The starting design is an antibody Fv set against a bacterial heme-binding protein, on a mostly helical patch of its surface. Every structure and binding effect described here comes from computation, and none from experiment. Residues are numbered sequentially along each chain.

Target: MNFKKAVQYLEAAKSIGEEQGVQVSVAVLDAAGHLVLVARGKEEAWHGPYMAIGKARLAAAFRKPTSELMEQWKDRPMFGQSLTEIIPGGVTLNKGGFPIFEDGVCIGALGIGGGSPDIDHDIALKTVNSLVKSP

Starting design: VH: QVQLVESGGGVVQPGRSLRLSCAASGFTFSKINMHWVRQTPDRGLEWVAIIYSIGNAKFYADSVKGRFTISRDNYKNTLYLQMNSLRAEDTAVYFCARKNKKPGQAIGFAYWGQGTLVTVSS VL: DIQMTQSPSTLSASVGDRVTITCRASQSIEELFAWYQQKPGKAPKLLIYKASNLQTGVPSRFSGSGSGTEFTLTISGLQPDDFVTYYCLQGLIDETFGQGTKVEIK

In silico complex, binder last:
Amino acid sequence: MNFKKAVQYLEAAKSIGEEQGVQVSVAVLDAAGHLVLVARGKEEAWHGPYMAIGKARLAAAFRKPTSELMEQWKDRPMFGQSLTEIIPGGVTLNKGGFPIFEDGVCIGALGIGGGSPDIDHDIALKTVNSLVKSP
Amino acid sequence: QVQLVESGGGVVQPGRSLRLSCAASGFTFSKINMHWVRQTPDRGLEWVAIIYSIGNAKFYADSVKGRFTISRDNYKNTLYLQMNSLRAEDTAVYFCARKNKKPGQAIGFAYWGQGTLVTVSS
Amino acid sequence: DIQMTQSPSTLSASVGDRVTITCRASQSIEELFAWYQQKPGKAPKLLIYKASNLQTGVPSRFSGSGSGTEFTLTISGLQPDDFVTYYCLQGLIDETFGQGTKVEIK
């Protein structure tokens, strides 16, 4: 994941978010979970970038959408909460985080904030599918 | 102002192909996501496809996935729908449509063409 | 898939009447909802966006309300041009239209 590619994900996420009436906060991480790019959605939503980073970090750590991790851990809330202490920088256990794959290899992760959980999930899914198709 | 004009409709046999065009004017076409929506008297309105202004993002209704291809030519300000393996149930008036650019007004198609009729019959 | 159930399918009324059309979603769609009017042989016309906001150029006799799963279009003081068909649209995940409500003169 390089800066040029991260900008493509940002632009796609913004365009897709507009179709849902949402000004999205967007985070793009590399495969090691390091931040490449973050953008705030609504100006007054200062927490948006941090929430987006936390979703992307969780997706990068487990190579799975955060929606799938939520379902996997629904009966273990203490485990889910402990991850904020274990994963450096913290994570957000909420919908809107997706790993990014190219040719079956994880190259990074995307995090979307600014909408409801289902809206953030839909935007993230469509954004990932718009640039890099997952198997 | 904003104008969308569809063309390319007609009568075709099942299994054949048809290409629809939508000529756009009165706005910066290259910056706007574009949609196809179709309508029949008995099934009403059905969303068909979207092509986003950036990237290669295209999404289709399940009823047309694998048979229809949406595309755009930003130099000609033209949206296309390539319809392959046509079926009788694809008989409809086809509209191109777009939403408002402003985020708070983006829910709902604010601009439509007048439609072009596609009839698929033996 | 989100199902949109529009009622009634047909509505009989007189000029000047107040009428209400309802759409119900199979799951919460928040305010990602719109109302359309369609005259015969014409493209649909957007009336209400984001559940309650009047589109530019639409008369104030049209109003929308609702959020979540139940949405209403109210027409106060029906005019002759209002005896046409109305559709709802959800835009949460994919675009899904209701089946329509035809408003007929009594």

The heavy chain surrounds the target's Glu19. Heavy-chain Asn33 and His35 hydrogen-bond to it, Lys99 forms a salt bridge with it, and Ile50 and Tyr52 lie against it. The light chain reaches the target's Gln20 and the stretch from Ser116 to Lys126. Each trial makes one substitution in the parent sequence, meaning the best design so far.

The first trial, heavy-chain Phe59→Lys, makes the design far less likely to bind, by the model. The phenylalanine, in CDR-H2, rests against the target's Lys126 and Asn129, whereas with lysine no reliable complex is predicted. Losing a flat nonpolar surface and putting a positive charge beside Lys126 could both contribute. Phe59 stays.

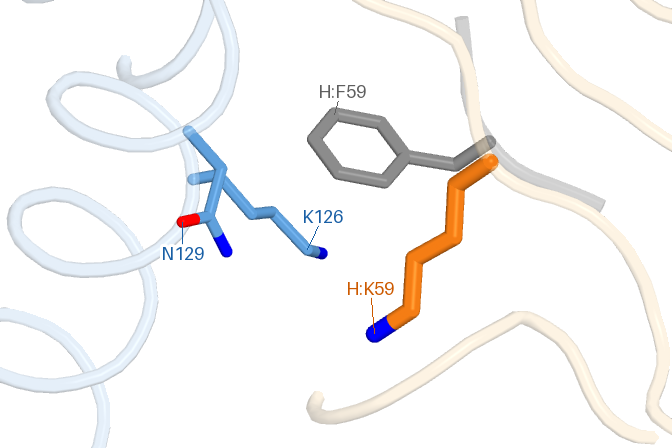
Heavy-chain Phe59→Lys is shown with the old side chain in gray, the new one in orange and the target's Lys126 and Asn129 in blue. Dashes in these pictures mark polar contacts in a single prediction; a bond that most other predictions lack is treated as absent in the text.

With heavy-chain Ile107→Lys, the model finds binding more likely. The isoleucine, in CDR-H3, touches the target's Gln20, but the lysine has no consistent partner. Heavy-chain Asn33 also stops packing against Glu19, and Lys99 loses a hydrogen bond to that residue's backbone. These contacts do not explain the gain. The variant becomes the parent sequence.

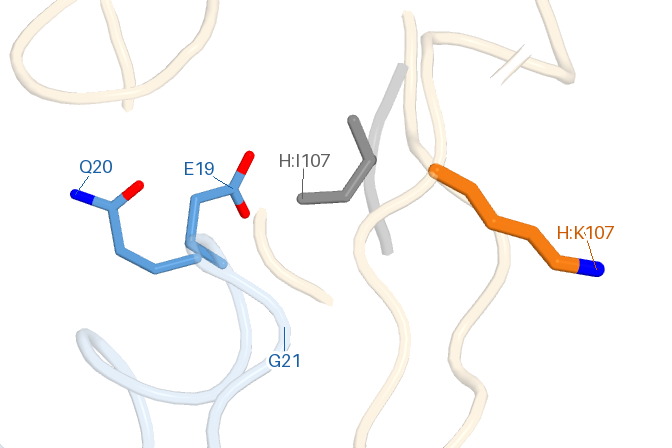
Heavy-chain Ile107→Lys is shown with the target's Glu19, Gln20 and Gly21.

Light-chain Ile93→Val leaves the predicted chance of binding about the same. This CDR-L3 isoleucine lies against the target's Asp122 and hydrogen-bonds through its backbone to Lys126. The shorter valine only grazes Asp122, while heavy-chain Ile54 gains contact with the target's Ser15. The extra carbon of isoleucine seems to matter little, and the parent sequence is unchanged.

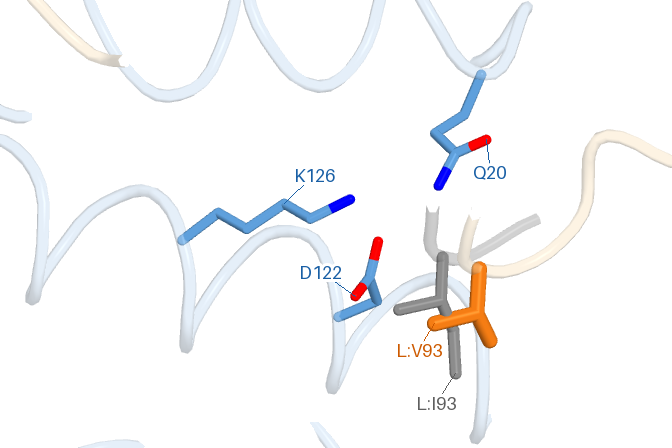
Light-chain Ile93→Val is shown with the target's Gln20, Asp122 and Lys126.

Heavy-chain Asn33→Asp is much less likely to bind, according to the model. The CDR-H1 asparagine hydrogen-bonds to the target's Ser15 and Glu19, and the aspartate variant yields no trustworthy placement on the target. Although similar in shape, aspartate lacks the amide hydrogen-bond donor and would set a negative charge next to Glu19, a plausible cause of the drop. Asn33 is retained.

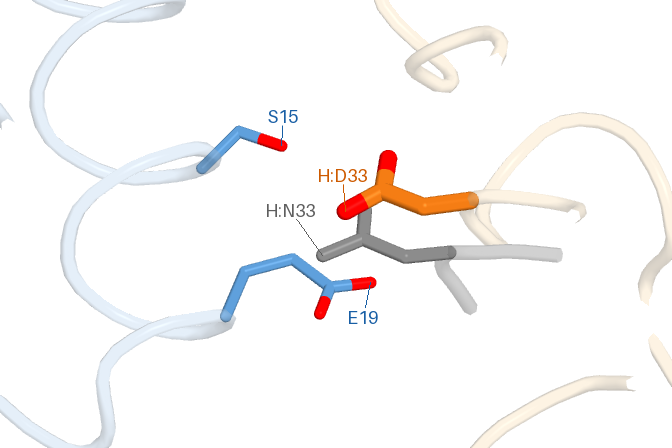
Heavy-chain Asn33→Asp is shown with the target's Ser15 and Glu19.

After heavy-chain Tyr52→Trp, the modelled likelihood of binding falls sharply. Tyrosine in CDR-H2 covers the target's Ser15, Ile16 and Glu19 along one helix. With tryptophan, the arrangement of the complex becomes uncertain. Both residues are aromatic, but the larger double ring may not fit the same space. The parent sequence keeps tyrosine.

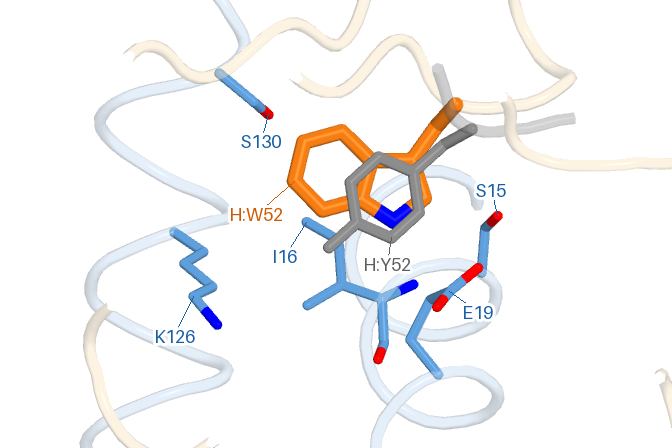
Heavy-chain Tyr52→Trp is shown with the target's Ser15, Ile16, Glu19, Lys126 and Ser130.

The model rates heavy-chain Lys99→His as far less likely to bind. The CDR-H3 lysine lies along the target's Glu19 and pairs with its charge, and no dependable complex emerges with histidine. Being shorter and mostly uncharged at neutral pH, histidine probably cannot replace that salt bridge. Lys99 remains.

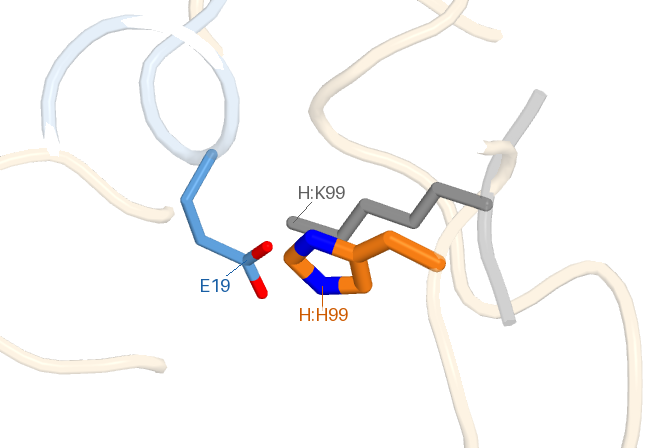
Heavy-chain Lys99→His is shown with the target's Glu19.

Heavy-chain Ile50→Phe makes binding much less likely in the prediction. Isoleucine in CDR-H2 sits against the target's Glu19, while the phenylalanine variant cannot be placed with confidence. A rigid ring may crowd the glutamate and the polar groups that hold it. The substitution is dropped.

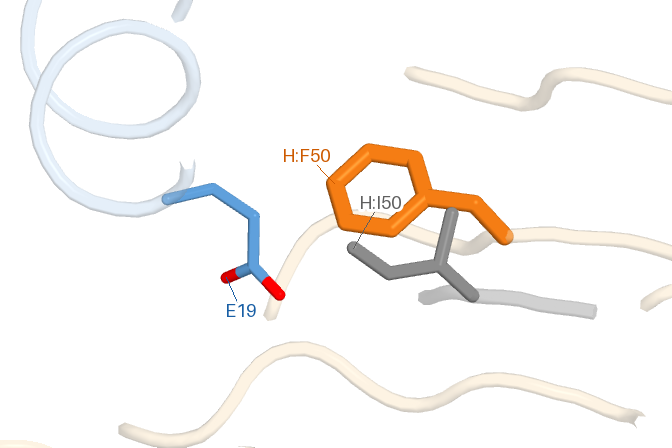
Heavy-chain Ile50→Phe is shown with the target's Glu19.

For heavy-chain Gln105→Glu, the model sees binding as about equally likely. The CDR-H3 glutamine just brushes the target's Gly21, and the glutamate forms a backbone-to-backbone hydrogen bond with it. That bond does not involve the new side chain and brings no evident benefit. The parent sequence stands.

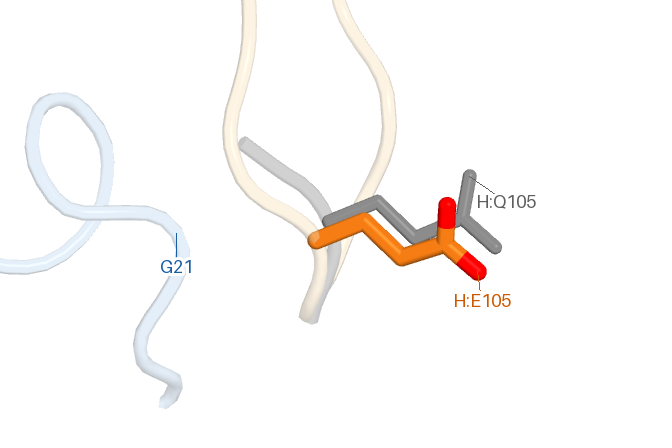
Heavy-chain Gln105→Glu is shown with the target's Gly21.

Heavy-chain Ala57→Leu makes the design far more likely to bind, by the model. Alanine in CDR-H2 hardly reaches the target's Ser130, whereas leucine settles against Ala12 and Ile16, and heavy-chain Phe59 now meets Ile16 too. Covering this nonpolar patch apparently outweighs the loss of the hydrogen bonds from heavy-chain Asn33 to the target's Ser15 and of the contact between heavy-chain Pro103 and the target's Gln23. Leu57 joins Lys107 in the parent sequence.

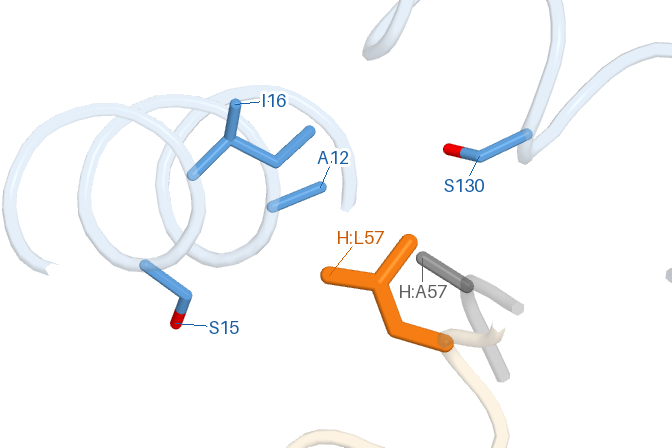
Heavy-chain Ala57→Leu is shown with the target's Ala12, Ser15, Ile16 and Ser130.

At the same position, heavy-chain Leu57→Phe is predicted to be far less likely to bind. The ring keeps contact with the target's Ala12 but trades Ile16 for Ser130 and Leu131, and heavy-chain Phe59 loses its contact with Ser130. Taken together, the three side chains suggest that shape matters as well as nonpolar character: alanine falls short of Ile16, leucine reaches it, and phenylalanine lies elsewhere. Leucine is kept.

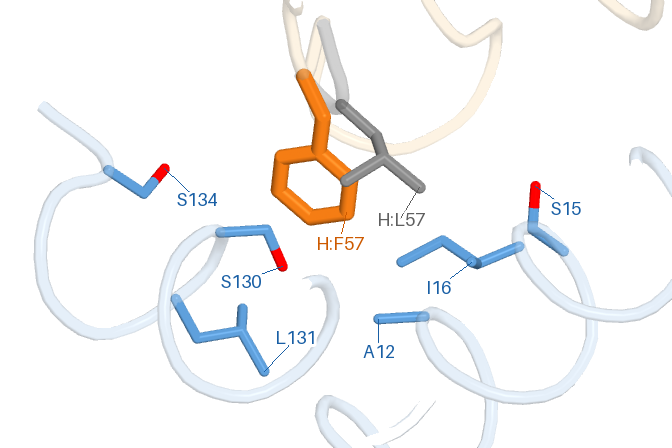
Heavy-chain Leu57→Phe is shown with the target's Ala12, Ser15, Ile16, Ser130, Leu131 and Ser134.

Heavy-chain Lys107→Glu scarcely changes how likely the design is to bind in the model. In the current parent sequence, the lysine forms a salt bridge with the target's Glu18. Glutamate gives this up and only skims Gln20 and Gly21, while heavy-chain Asn33 packs against Glu19 again. Since reversing the charge is tolerated, the salt bridge seems dispensable, and the earlier gain may owe more to replacing isoleucine with a polar residue. Lys107 stays.

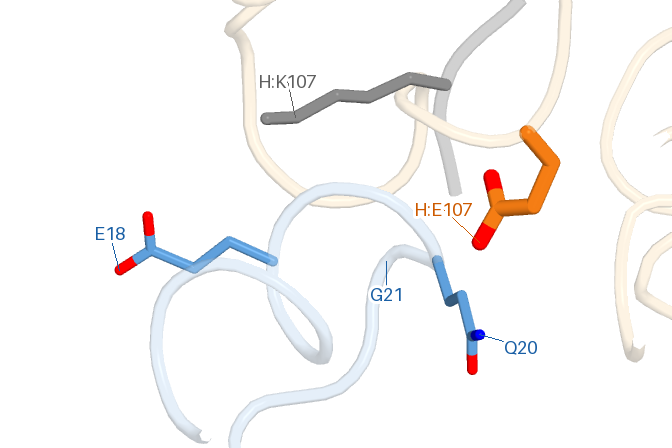
Heavy-chain Lys107→Glu is shown with the target's Glu18, Gln20 and Gly21.

With light-chain Leu32→Phe, binding becomes more likely in the model. The CDR-L1 leucine touches the target's Ile119, whereas phenylalanine spreads over Gln20, Gly21 and Val22, where a helix gives way to a loop. A flat ring may suit the backbone left exposed by glycine. Heavy-chain Asn33 also regains its packing against the target's Glu19, and light-chain Glu95 no longer sits close to that like charge, which may help. Phe32 enters the parent sequence.

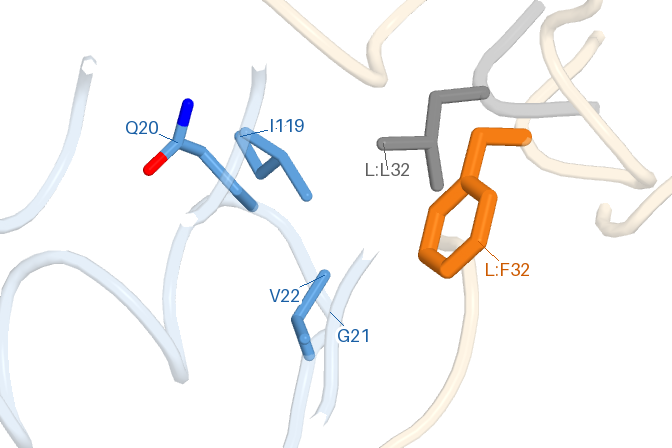
Light-chain Leu32→Phe is shown with the target's Gln20, Gly21, Val22 and Ile119.

Light-chain Gly91→Ile is about as likely to bind as the parent sequence, by the model. The CDR-L3 glycine makes only glancing contact with the target's Gln20, and isoleucine finds no lasting partner. Elsewhere, heavy-chain Ile54 gains contact with the target's Glu11, but heavy-chain Asn33 and Leu57 stop packing against Glu19 and Ile16, respectively. Light-chain Glu95 is again near Glu19. These shifts have little net effect, and Gly91 remains.

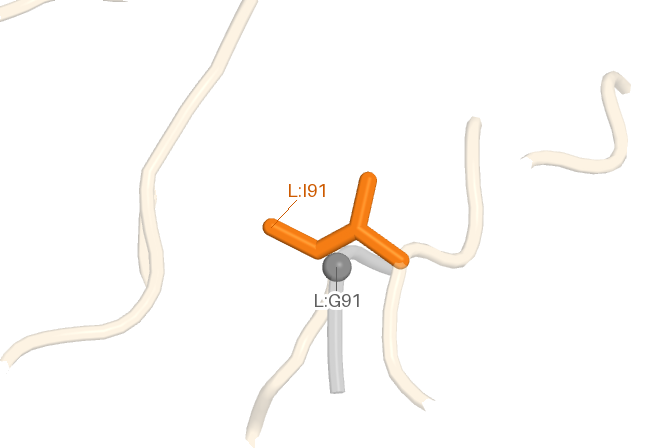
Light-chain Gly91→Ile is shown with no target residue near enough to be drawn.

The model judges light-chain Glu30→Asp less likely to bind. The CDR-L1 glutamate lightly touches the target's Ser116, and the shorter aspartate has no stable contact. Light-chain Glu95 also comes close to the target's Glu19. That repulsion may contribute, though it appeared with Gly91→Ile at no clear cost, so the contacts explain the decline only in part. Glu30 is kept.

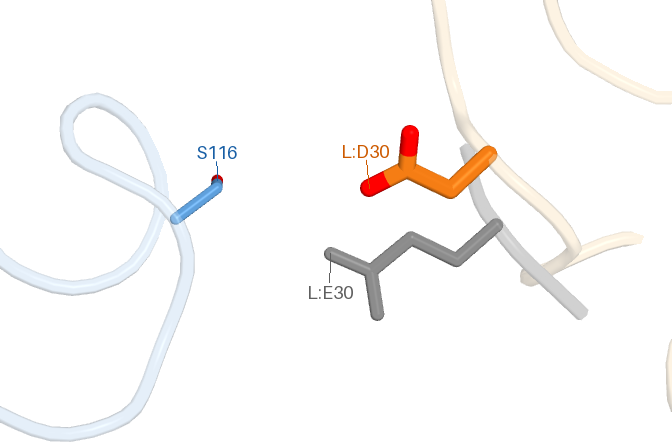
Light-chain Glu30→Asp is shown with the target's Ser116.

The best design overall carries heavy-chain Ala57→Leu and Ile107→Lys together with light-chain Leu32→Phe. By the model, it is far more likely to bind than the starting design, and its interface is predicted with confidence.

Final design: VH: QVQLVESGGGVVQPGRSLRLSCAASGFTFSKINMHWVRQTPDRGLEWVAIIYSIGNLKFYADSVKGRFTISRDNYKNTLYLQMNSLRAEDTAVYFCARKNKKPGQAKGFAYWGQGTLVTVSS VL: DIQMTQSPSTLSASVGDRVTITCRASQSIEEFFAWYQQKPGKAPKLLIYKASNLQTGVPSRFSGSGSGTEFTLTISGLQPDDFVTYYCLQGLIDETFGQGTKVEIK

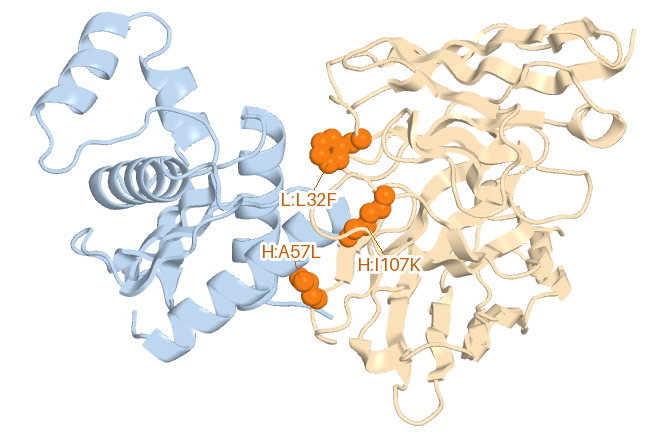
The whole final complex is shown with the target in pale blue, the binder in pale orange and the side chains that differ from the start as orange spheres.

The predictions favor a binder that holds the target's Glu19 with hydrogen-bond donors and a positive charge, supplied by heavy-chain Asn33, His35 and Lys99, with Ile50 fitted alongside. They favor covering the target's Ile16 with heavy-chain Tyr52, Leu57 and Phe59, and laying an aromatic ring from light-chain position 32 over the target's Gln20 to Val22. Heavy-chain position 107 does well with a long polar side chain of either charge, and light-chain position 30 prefers glutamate to aspartate. Heavy-chain position 105 and light-chain positions 91 and 93 tolerate the alternatives tried. The changes to avoid, by the model, lie mainly in the heavy chain: a negative charge at 33, histidine in place of Lys99, lysine in place of Phe59, and bulkier aromatic side chains at 50, 52 or 57.